The target was a DUF2513 domain-containing protein from Bacillaceae, possibly just one domain of it. The site combined a helical surface with an adjoining loop, and the binder was a nanobody.

Target sequence: MKREMDLIKTILLYLEANARPDKWIRGLNVEGYTEDQVYYHIKLLTETRLIEGRDAGIDQYFMWYASTLTWEGHEFLESIRNEAVWNKIQEIVKDKGGSISMEVLKSLAIKVSESLFLS

Starting nanobody: QVQLVESGGGLVQAEGSLRLSCLVSGDTKGIISMGWYRQAPGKQREFVARILLGGGISYADSVRGRFTISKDNSKKTLYLQMGSLQPEDTAVYYCRLGMVGEYWGQGTQVTVSS

Backbone model:
């Protein structure tokens, strides 16, 4: 299943605005994406420590719940909130054909943000 | 609770234009995306366009370049500007909110005559 950068940013923005530590987000519908795409990206964000998430799948059903952003998640979101940083990140991801790991992407977002801030 | 009311449909000649509106009432804080779908007679409902919380916009290939989705947060309204309309665009157009739960409008009829 393909990594969708717009979906990543949208989920992070949504959780910043709506998540609470005492509640799991379940059954989130995002226009233009399948249920499995949304679950996959929650899994991805959880495994890369950007959000608190939980594998909620039973047997052969693929399902993930989301909670709050982590500290790393907040830092990553603040970096990509800047449109210039976001556009640069998307260019690099497009050029590499999706071969960049999420760990590299997290580090890159911070570095691009720092470079633009100091200029 | 959240409710949706579409408007702006009607009868138009081919190559004409229409602007659809979707008024959102209630608390909008739980919305992650907004979109338009359509259903022609005897066909399945199909995706037309959507806009994400972060601003990302996507269109179905069949309408790209002819339709423009936008929103006005102060009016709680989603728009679909439809240009270069063709008879195959004839359908009931539905507004939908992306959020936890199912939120659809009642639909508005668009009829494009040749």

Residues are numbered sequentially along each chain, not by an antibody scheme. Every structure and outcome here was computed, and nothing was measured at the bench.

The target's helical surface presented D6, K9, T10, L13, Y14, A17 and N18, and its loop ran from R26 to Y33. At the start, the binder's I32 in CDR1 and L52 and L53 in CDR2 made nonpolar contacts, while its S33, Y37, R50 and R96 gathered around target E31. Each variant was built on, and compared with, the best design so far, called the incumbent.

## Variant 1: G30D/I32L

With G30D/I32L, the binder's predicted engagement with the target was impaired. In CDR1, D30 only grazed target Y14 and N18, as the glycine had, so the new charge found no partner. L32 kept the isoleucine's packing against target Y14, L28 and V30 but lost T10. Either change could have been responsible, and neither was kept.

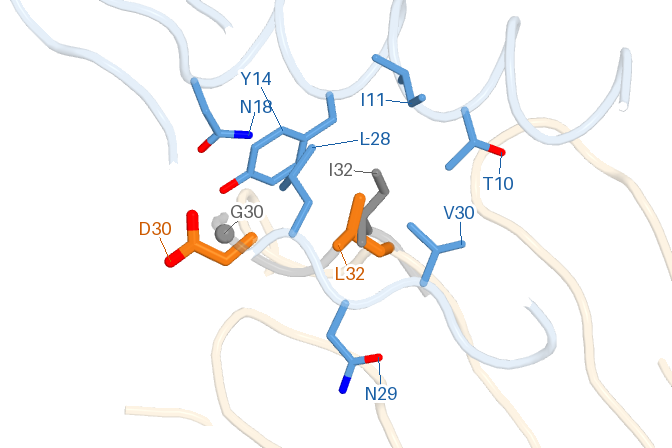
G30D/I32L near target T10, Y14, N18, L28 and V30, with old side chains gray, new ones orange and target residues blue. In every panel, a dashed line is a polar contact in that particular model; the text counts only contacts that most of the models share.

## Variant 2: I32L/G54D

When I32L/G54D was introduced, the modelled complex was weaker. L32 retained all the isoleucine's partners, and D54 in CDR2 formed a salt bridge with target K9, which the glycine had hardly reached. However, binder L52 lost its packing against target T10 and Y33. The new ion pair may not have repaid that disturbance next door.

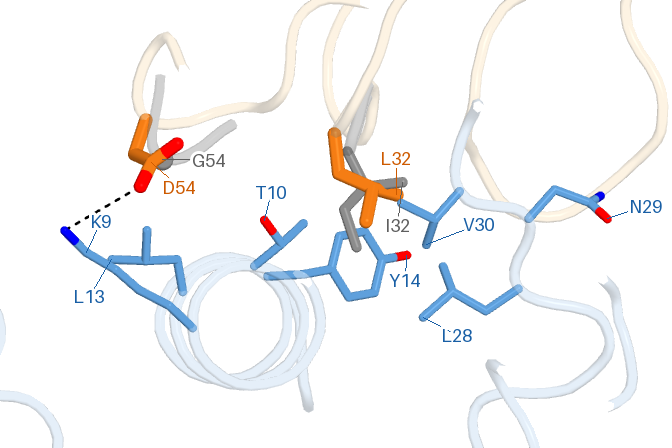
I32L/G54D near target K9, T10, Y14, L28 and V30.

## Variant 3: R96L/G98I

R96L/G98I was a large predicted loss for binding. Both CDR3 positions had held target E31, R96 through a salt bridge and G98 through its backbone. The variant could not be placed reliably, so its contacts were unknown. Removing a positive charge and adding greasy bulk beside a carboxylate plausibly left that acid poorly accommodated.

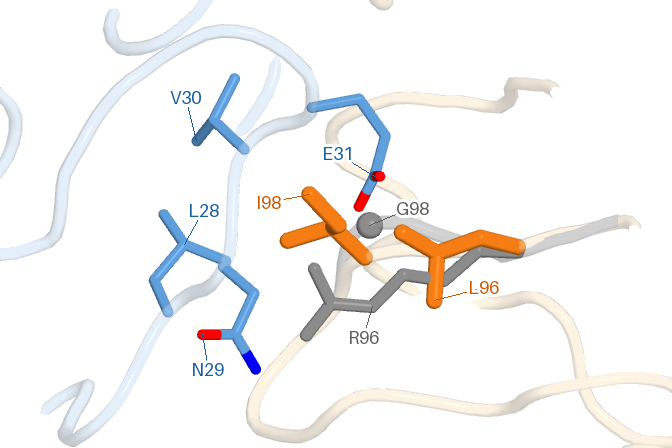
R96L/G98I overlaid on the incumbent's pose, near target N29, V30 and E31.

## Variant 4: K29G/G35S

Once K29G/G35S was made, binding was expected to be better. Binder position 29 kept its hydrogen bond to target N18, which came from the backbone and needed no side chain. In CDR1, G35 had scarcely met target E31, whereas S35 hydrogen-bonded to it. A small hydroxyl suits a crowded carboxylate, making serine the likelier contributor, although it was not tested alone. This variant became the incumbent.

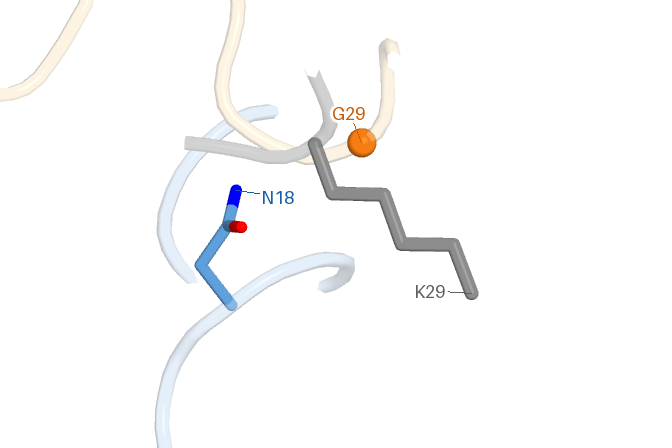
K29G beside target N18.

## Variant 5: G30S/L52Y

The G30S/L52Y variant was set against the new incumbent, and its predicted binding was far inferior. Binder G30 had lain at the edge of target Y14 and N18, and L52 had rested against target Y33. No dependable pose emerged. Tyrosine may have been too large for the leucine's place, or CDR1 may have needed glycine's flexibility.

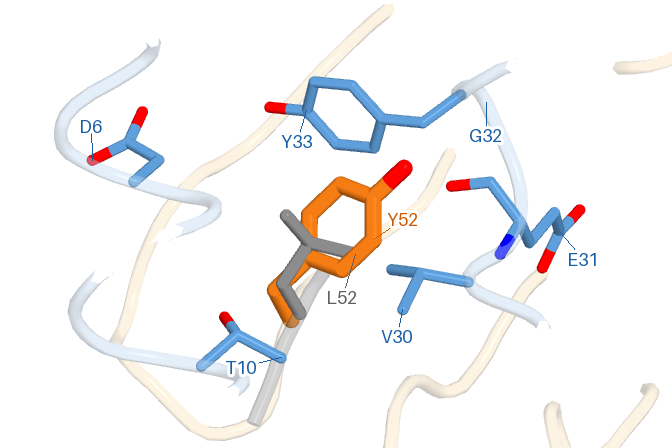
L52Y overlaid on the incumbent's pose, near target D6, T10, E31 and Y33.

## Variant 6: G29K/I32L

G29K/I32L outperformed the incumbent in predicted binding. The restored lysine kept the backbone bond to target N18, and L32 added target L28 to the isoleucine's contacts with Y14 and V30, perhaps fitting this hydrophobic patch more fully. I32L had also appeared in two poorer variants, so its value seemed to depend on its companions. The new incumbent carried I32L/G35S relative to the start.

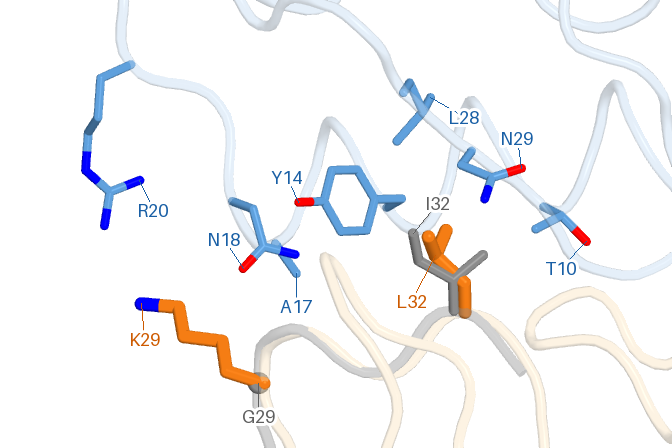
G29K/I32L near target Y14, A17, N18 and L28.

## Variant 7: G54R/R96L

When the binder took on G54R/R96L, its predicted engagement was severely impaired. G54 had been making a backbone hydrogen bond to target T10, and R96 its salt bridge to target E31. The variant's placement was too uncertain to read. R96L again removed a counter-charge, while an arginine at 54 could have crowded the helix or been repelled by target K9.

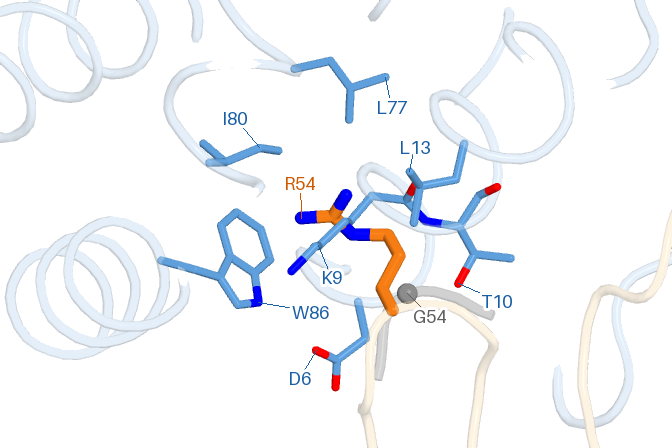
G54R overlaid on the incumbent's pose, near target D6, K9, T10 and L13.

## Variant 8: K29Y/L52H

With K29Y/L52H introduced, the complex was predicted to be much weaker. Binder K29 had bonded to target N18 through its backbone, and L52 had sat against target D6 and Y33. There was no trustworthy pose to inspect. As in variant 5, a rigid ring had replaced L52, suggesting a poor fit there, though K29Y could have contributed.

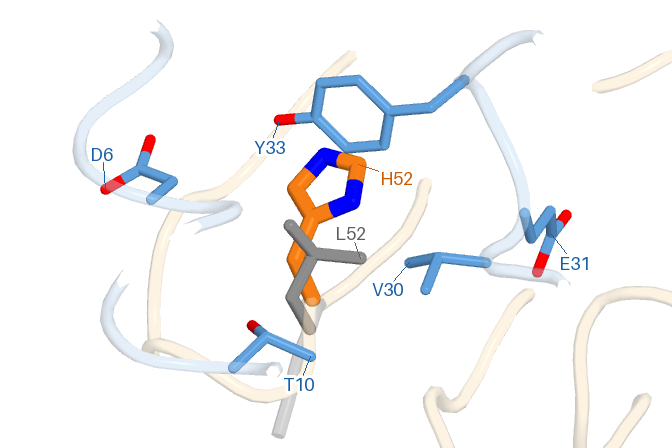
L52H overlaid on the incumbent's pose, near target D6, T10 and Y33.

## Variant 9: R50I/L52P

R50I/L52P was a heavy loss for computed binding. In CDR2, R50 had lain along target E31 and hydrogen-bonded to its backbone, something an isoleucine side chain cannot do. Proline, besides removing the leucine that met target D6 and Y33, would restrict the CDR2 backbone. With no settled pose, both explanations remained inferences.

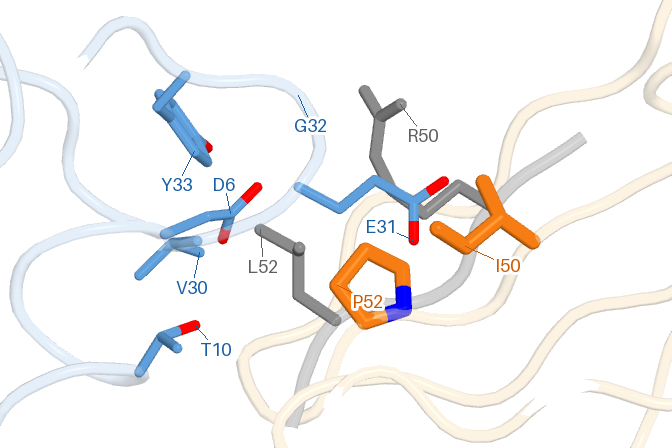
R50I/L52P near target D6, E31, G32 and Y33.

## Variant 10: L52R/G54Q

After L52R/G54Q was made, binding was expected to be far poorer. The binder's L52 had packed against target D6 and Y33, and G54 had bonded to target T10, but the variant could not be positioned with confidence. Arginine might seem a natural partner for D6, yet long polar side chains may not have fitted where CDR2 approached the helix so closely.

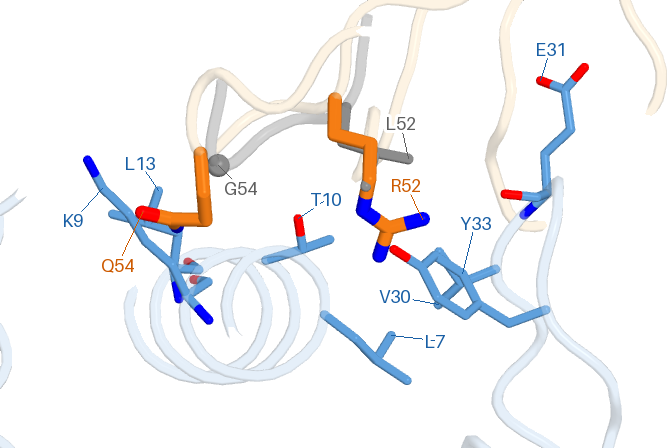
L52R/G54Q overlaid on the incumbent's pose, near target K9, T10, L13 and Y33.

## Variant 11: R50S/L53M

Compared with the incumbent, R50S/L53M was far inferior in predicted binding. Serine fell short of the arginine's grip on target E31, and methionine only brushed target T10 and L13 where leucine had packed against L13 and Y14. Binder K29 also lost its bond to target N18. Loosening both the loop and the helix probably outweighed the contacts gained elsewhere.

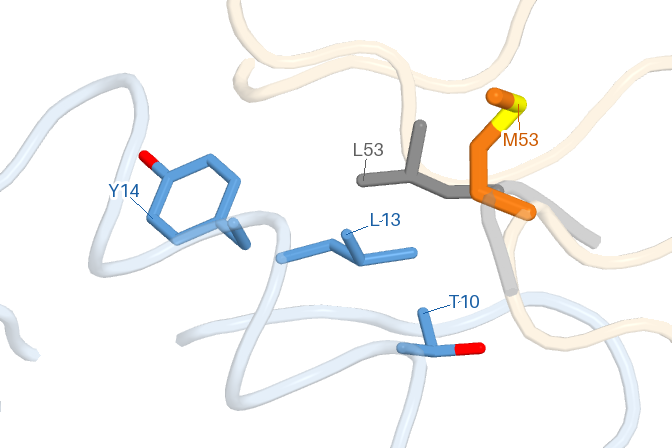
L53M beside target T10, L13 and Y14.

## Variant 12: L32R/R50I

L32R/R50I underperformed the incumbent by a wide predicted margin and gave no reliable pose. The pair put a charge where binder L32 had covered target Y14, L28 and V30, and a hydrocarbon where binder R50 had bonded to target E31. Each change plausibly mismatched the chemistry of its surroundings.

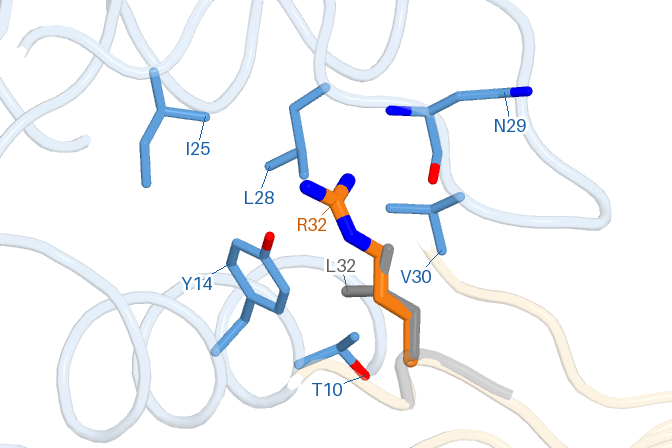
L32R overlaid on the incumbent's pose, near target Y14, L28 and V30.

## Variant 13: M34Q/V100Q

With M34Q/V100Q, the binder's predicted engagement was enhanced. Position 34 in CDR1 made no steady contact as either residue. In CDR3, V100 had skimmed target Y14, and Q100 also reached R26 through N29, but just as lightly. Binder R50 now formed a salt bridge with target E31, so the benefit may have been indirect; the changed residues' own contacts did not explain it. Both glutamines joined the incumbent.

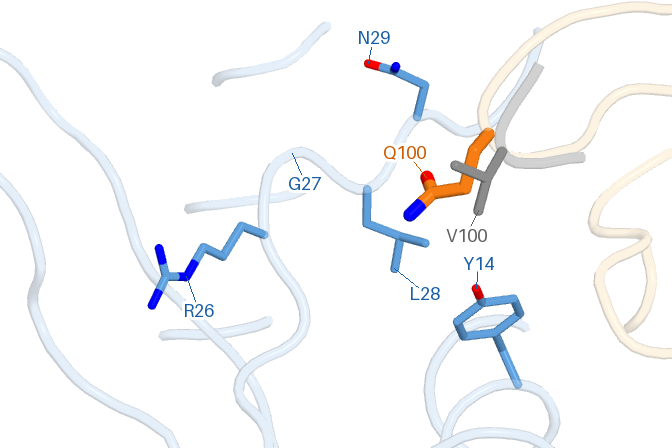
V100Q near target Y14, R26, G27, L28 and N29.

## Variant 14: R50K/L52N

When R50K/L52N was introduced, the modelled complex was much weaker. K50 still lay against target E31 but lacked the salt bridge. N52 hydrogen-bonded to target D6 and the backbone of E31, while giving up the leucine's packing on Y33. New hydrogen bonds must repay the cost of shedding water, and these may not have made up for the lost interactions.

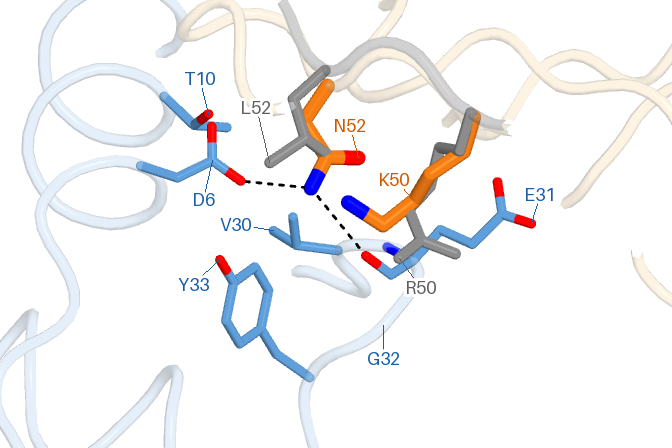
R50K/L52N near target D6, E31 and Y33.

## Variant 15: L52Q/L53S

L52Q/L53S was a major predicted loss for binding. Q52 kept contact with target Y33 and bonded to the backbone of E31 but left D6, while S53 was too short to cover target L13 and Y14. Farther off, binder K29 lost its bonds to target A17 and N18, and S35 its bond to E31. The leucines therefore seemed to help seat the whole binder.

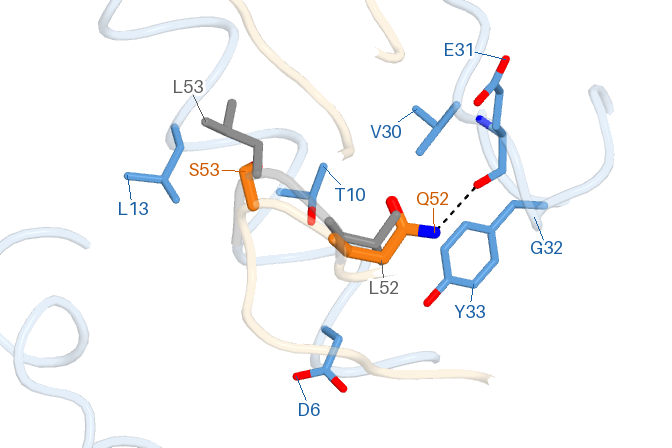
L52Q/L53S near target D6, T10, L13, E31 and Y33.

## Variant 16: S35G/G56S

With S35G/G56S made, binding was expected to be poorer. S56 in CDR2 gained a hydrogen bond to target D6, which the glycine had hardly touched. However, the bond from binder position 35 to target E31 disappeared, as did R50's salt bridge. A contact at the rim apparently could not replace those around E31.

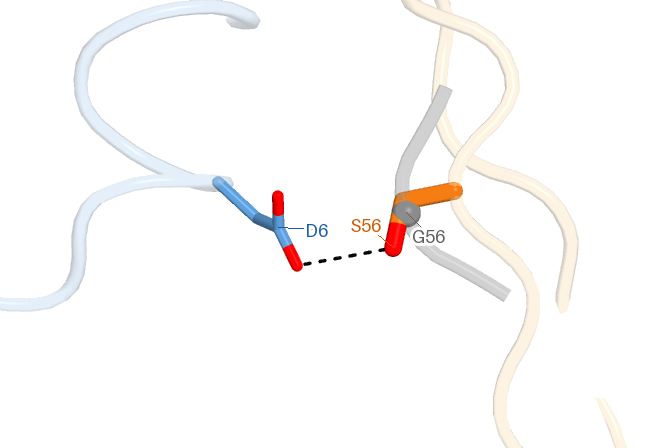
G56S beside target D6.

## Variant 17: K29S/S35G

The K29S/S35G variant was set against the incumbent, and its computed binding was far inferior. By now binder K29 packed against target A17 and N18 and hydrogen-bonded to both, whereas serine only grazed N18. Removing S35 again cost its bond to target E31, and R50's salt bridge again vanished. The steeper fall than in variant 16 suggested that the lysine had become useful, although G56S also differed between them.

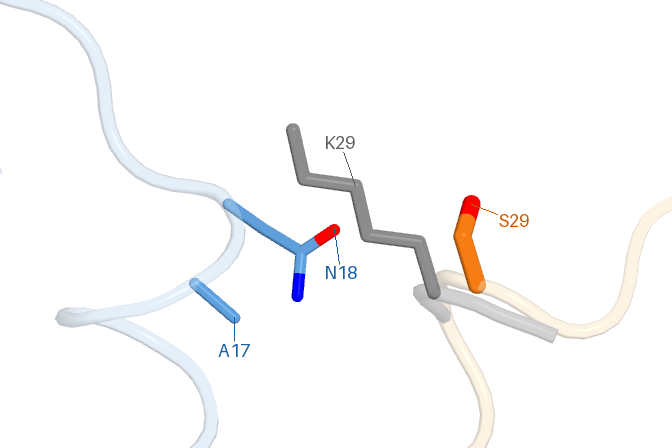
K29S beside target A17 and N18.

## Variant 18: L32I/L52M

L32I/L52M underperformed the incumbent in predicted binding. I32 kept target Y14 but traded L28 for V30, and M52 made only glancing contacts where leucine had packed against target D6 and Y33. Both changes preserved hydrophobicity, so side-chain shape probably mattered too.

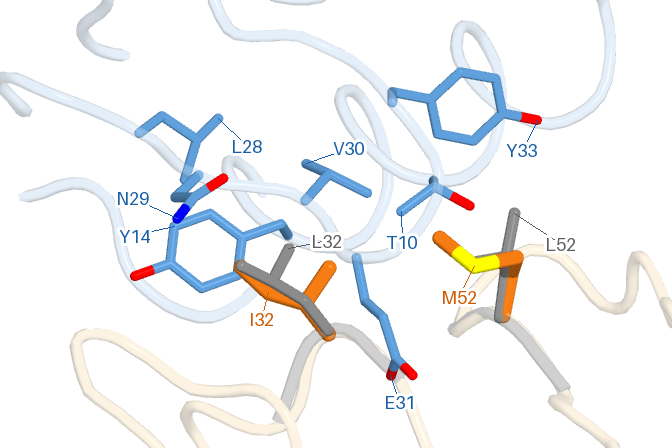
L32I/L52M near target T10, Y14, L28, V30 and Y33.

## Variant 19: R50K/R96K

When the binder took on R50K/R96K, its predicted engagement was roughly preserved. K96 maintained the salt bridge to target E31, and K50 exchanged its own for a hydrogen bond to that residue's backbone. Lysine thus seemed an adequate substitute, which pointed to L52N as the likelier problem in variant 14. The incumbent stayed in place.

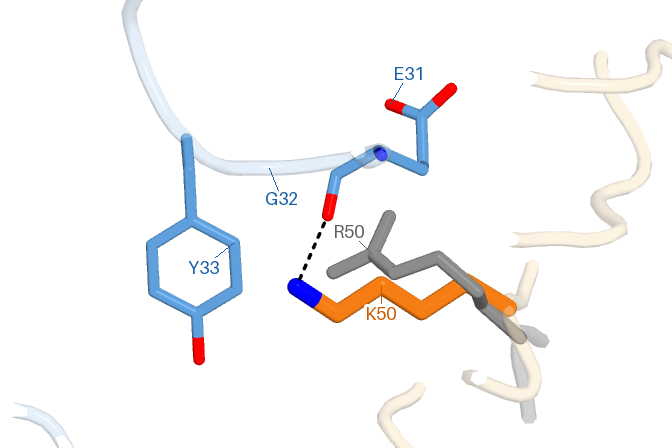
R50K beside target E31, G32 and Y33.

## The resulting design

The best design was variant 13, carrying I32L/M34Q/G35S/V100Q relative to the start. Its predicted binding was far better than the starting nanobody's, and its interface was modelled with confidence.

Final nanobody: QVQLVESGGGLVQAEGSLRLSCLVSGDTKGILSQSWYRQAPGKQREFVARILLGGGISYADSVRGRFTISKDNSKKTLYLQMGSLQPEDTAVYYCRLGMQGEYWGQGTQVTVSS

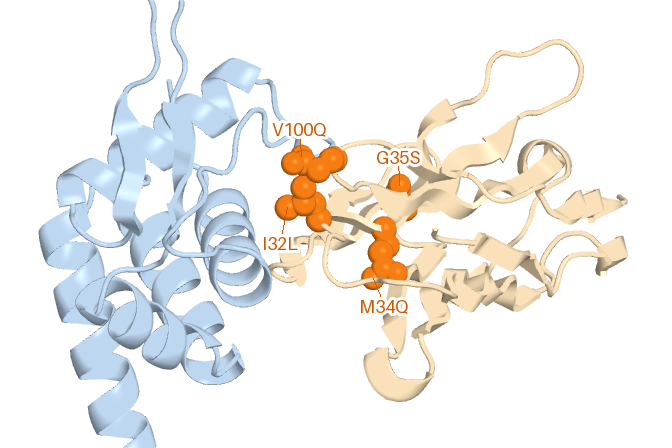
The final complex, with the target pale blue, the binder pale orange and side chains that differ from the start as orange spheres.

## What the target asked of a binder

The predictions favored surrounding target E31 with hydroxyls from binder S33, S35 and Y37 and positive charges at 50 and 96, where lysine served about as well as arginine. They also favored leucines at binder positions 32, against target Y14 and L28; 52, against D6 and Y33; and 53, against L13 and Y14. Lysine at binder 29 suited target A17 and N18, and glycine at 54 let the backbone bond to T10. The glutamines at 34 and 100 helped as a pair, for unclear reasons.

Because changes came in pairs, individual credit remained uncertain. Still, the predictions argued against uncharged residues at binder positions 50 and 96, a charge at 32, side chains at 30 or 54, and any of the tested replacements for L52 or L53. New polar contacts to target D6 or K9 were not favored when they came at the expense of leucine packing or the bonds around E31.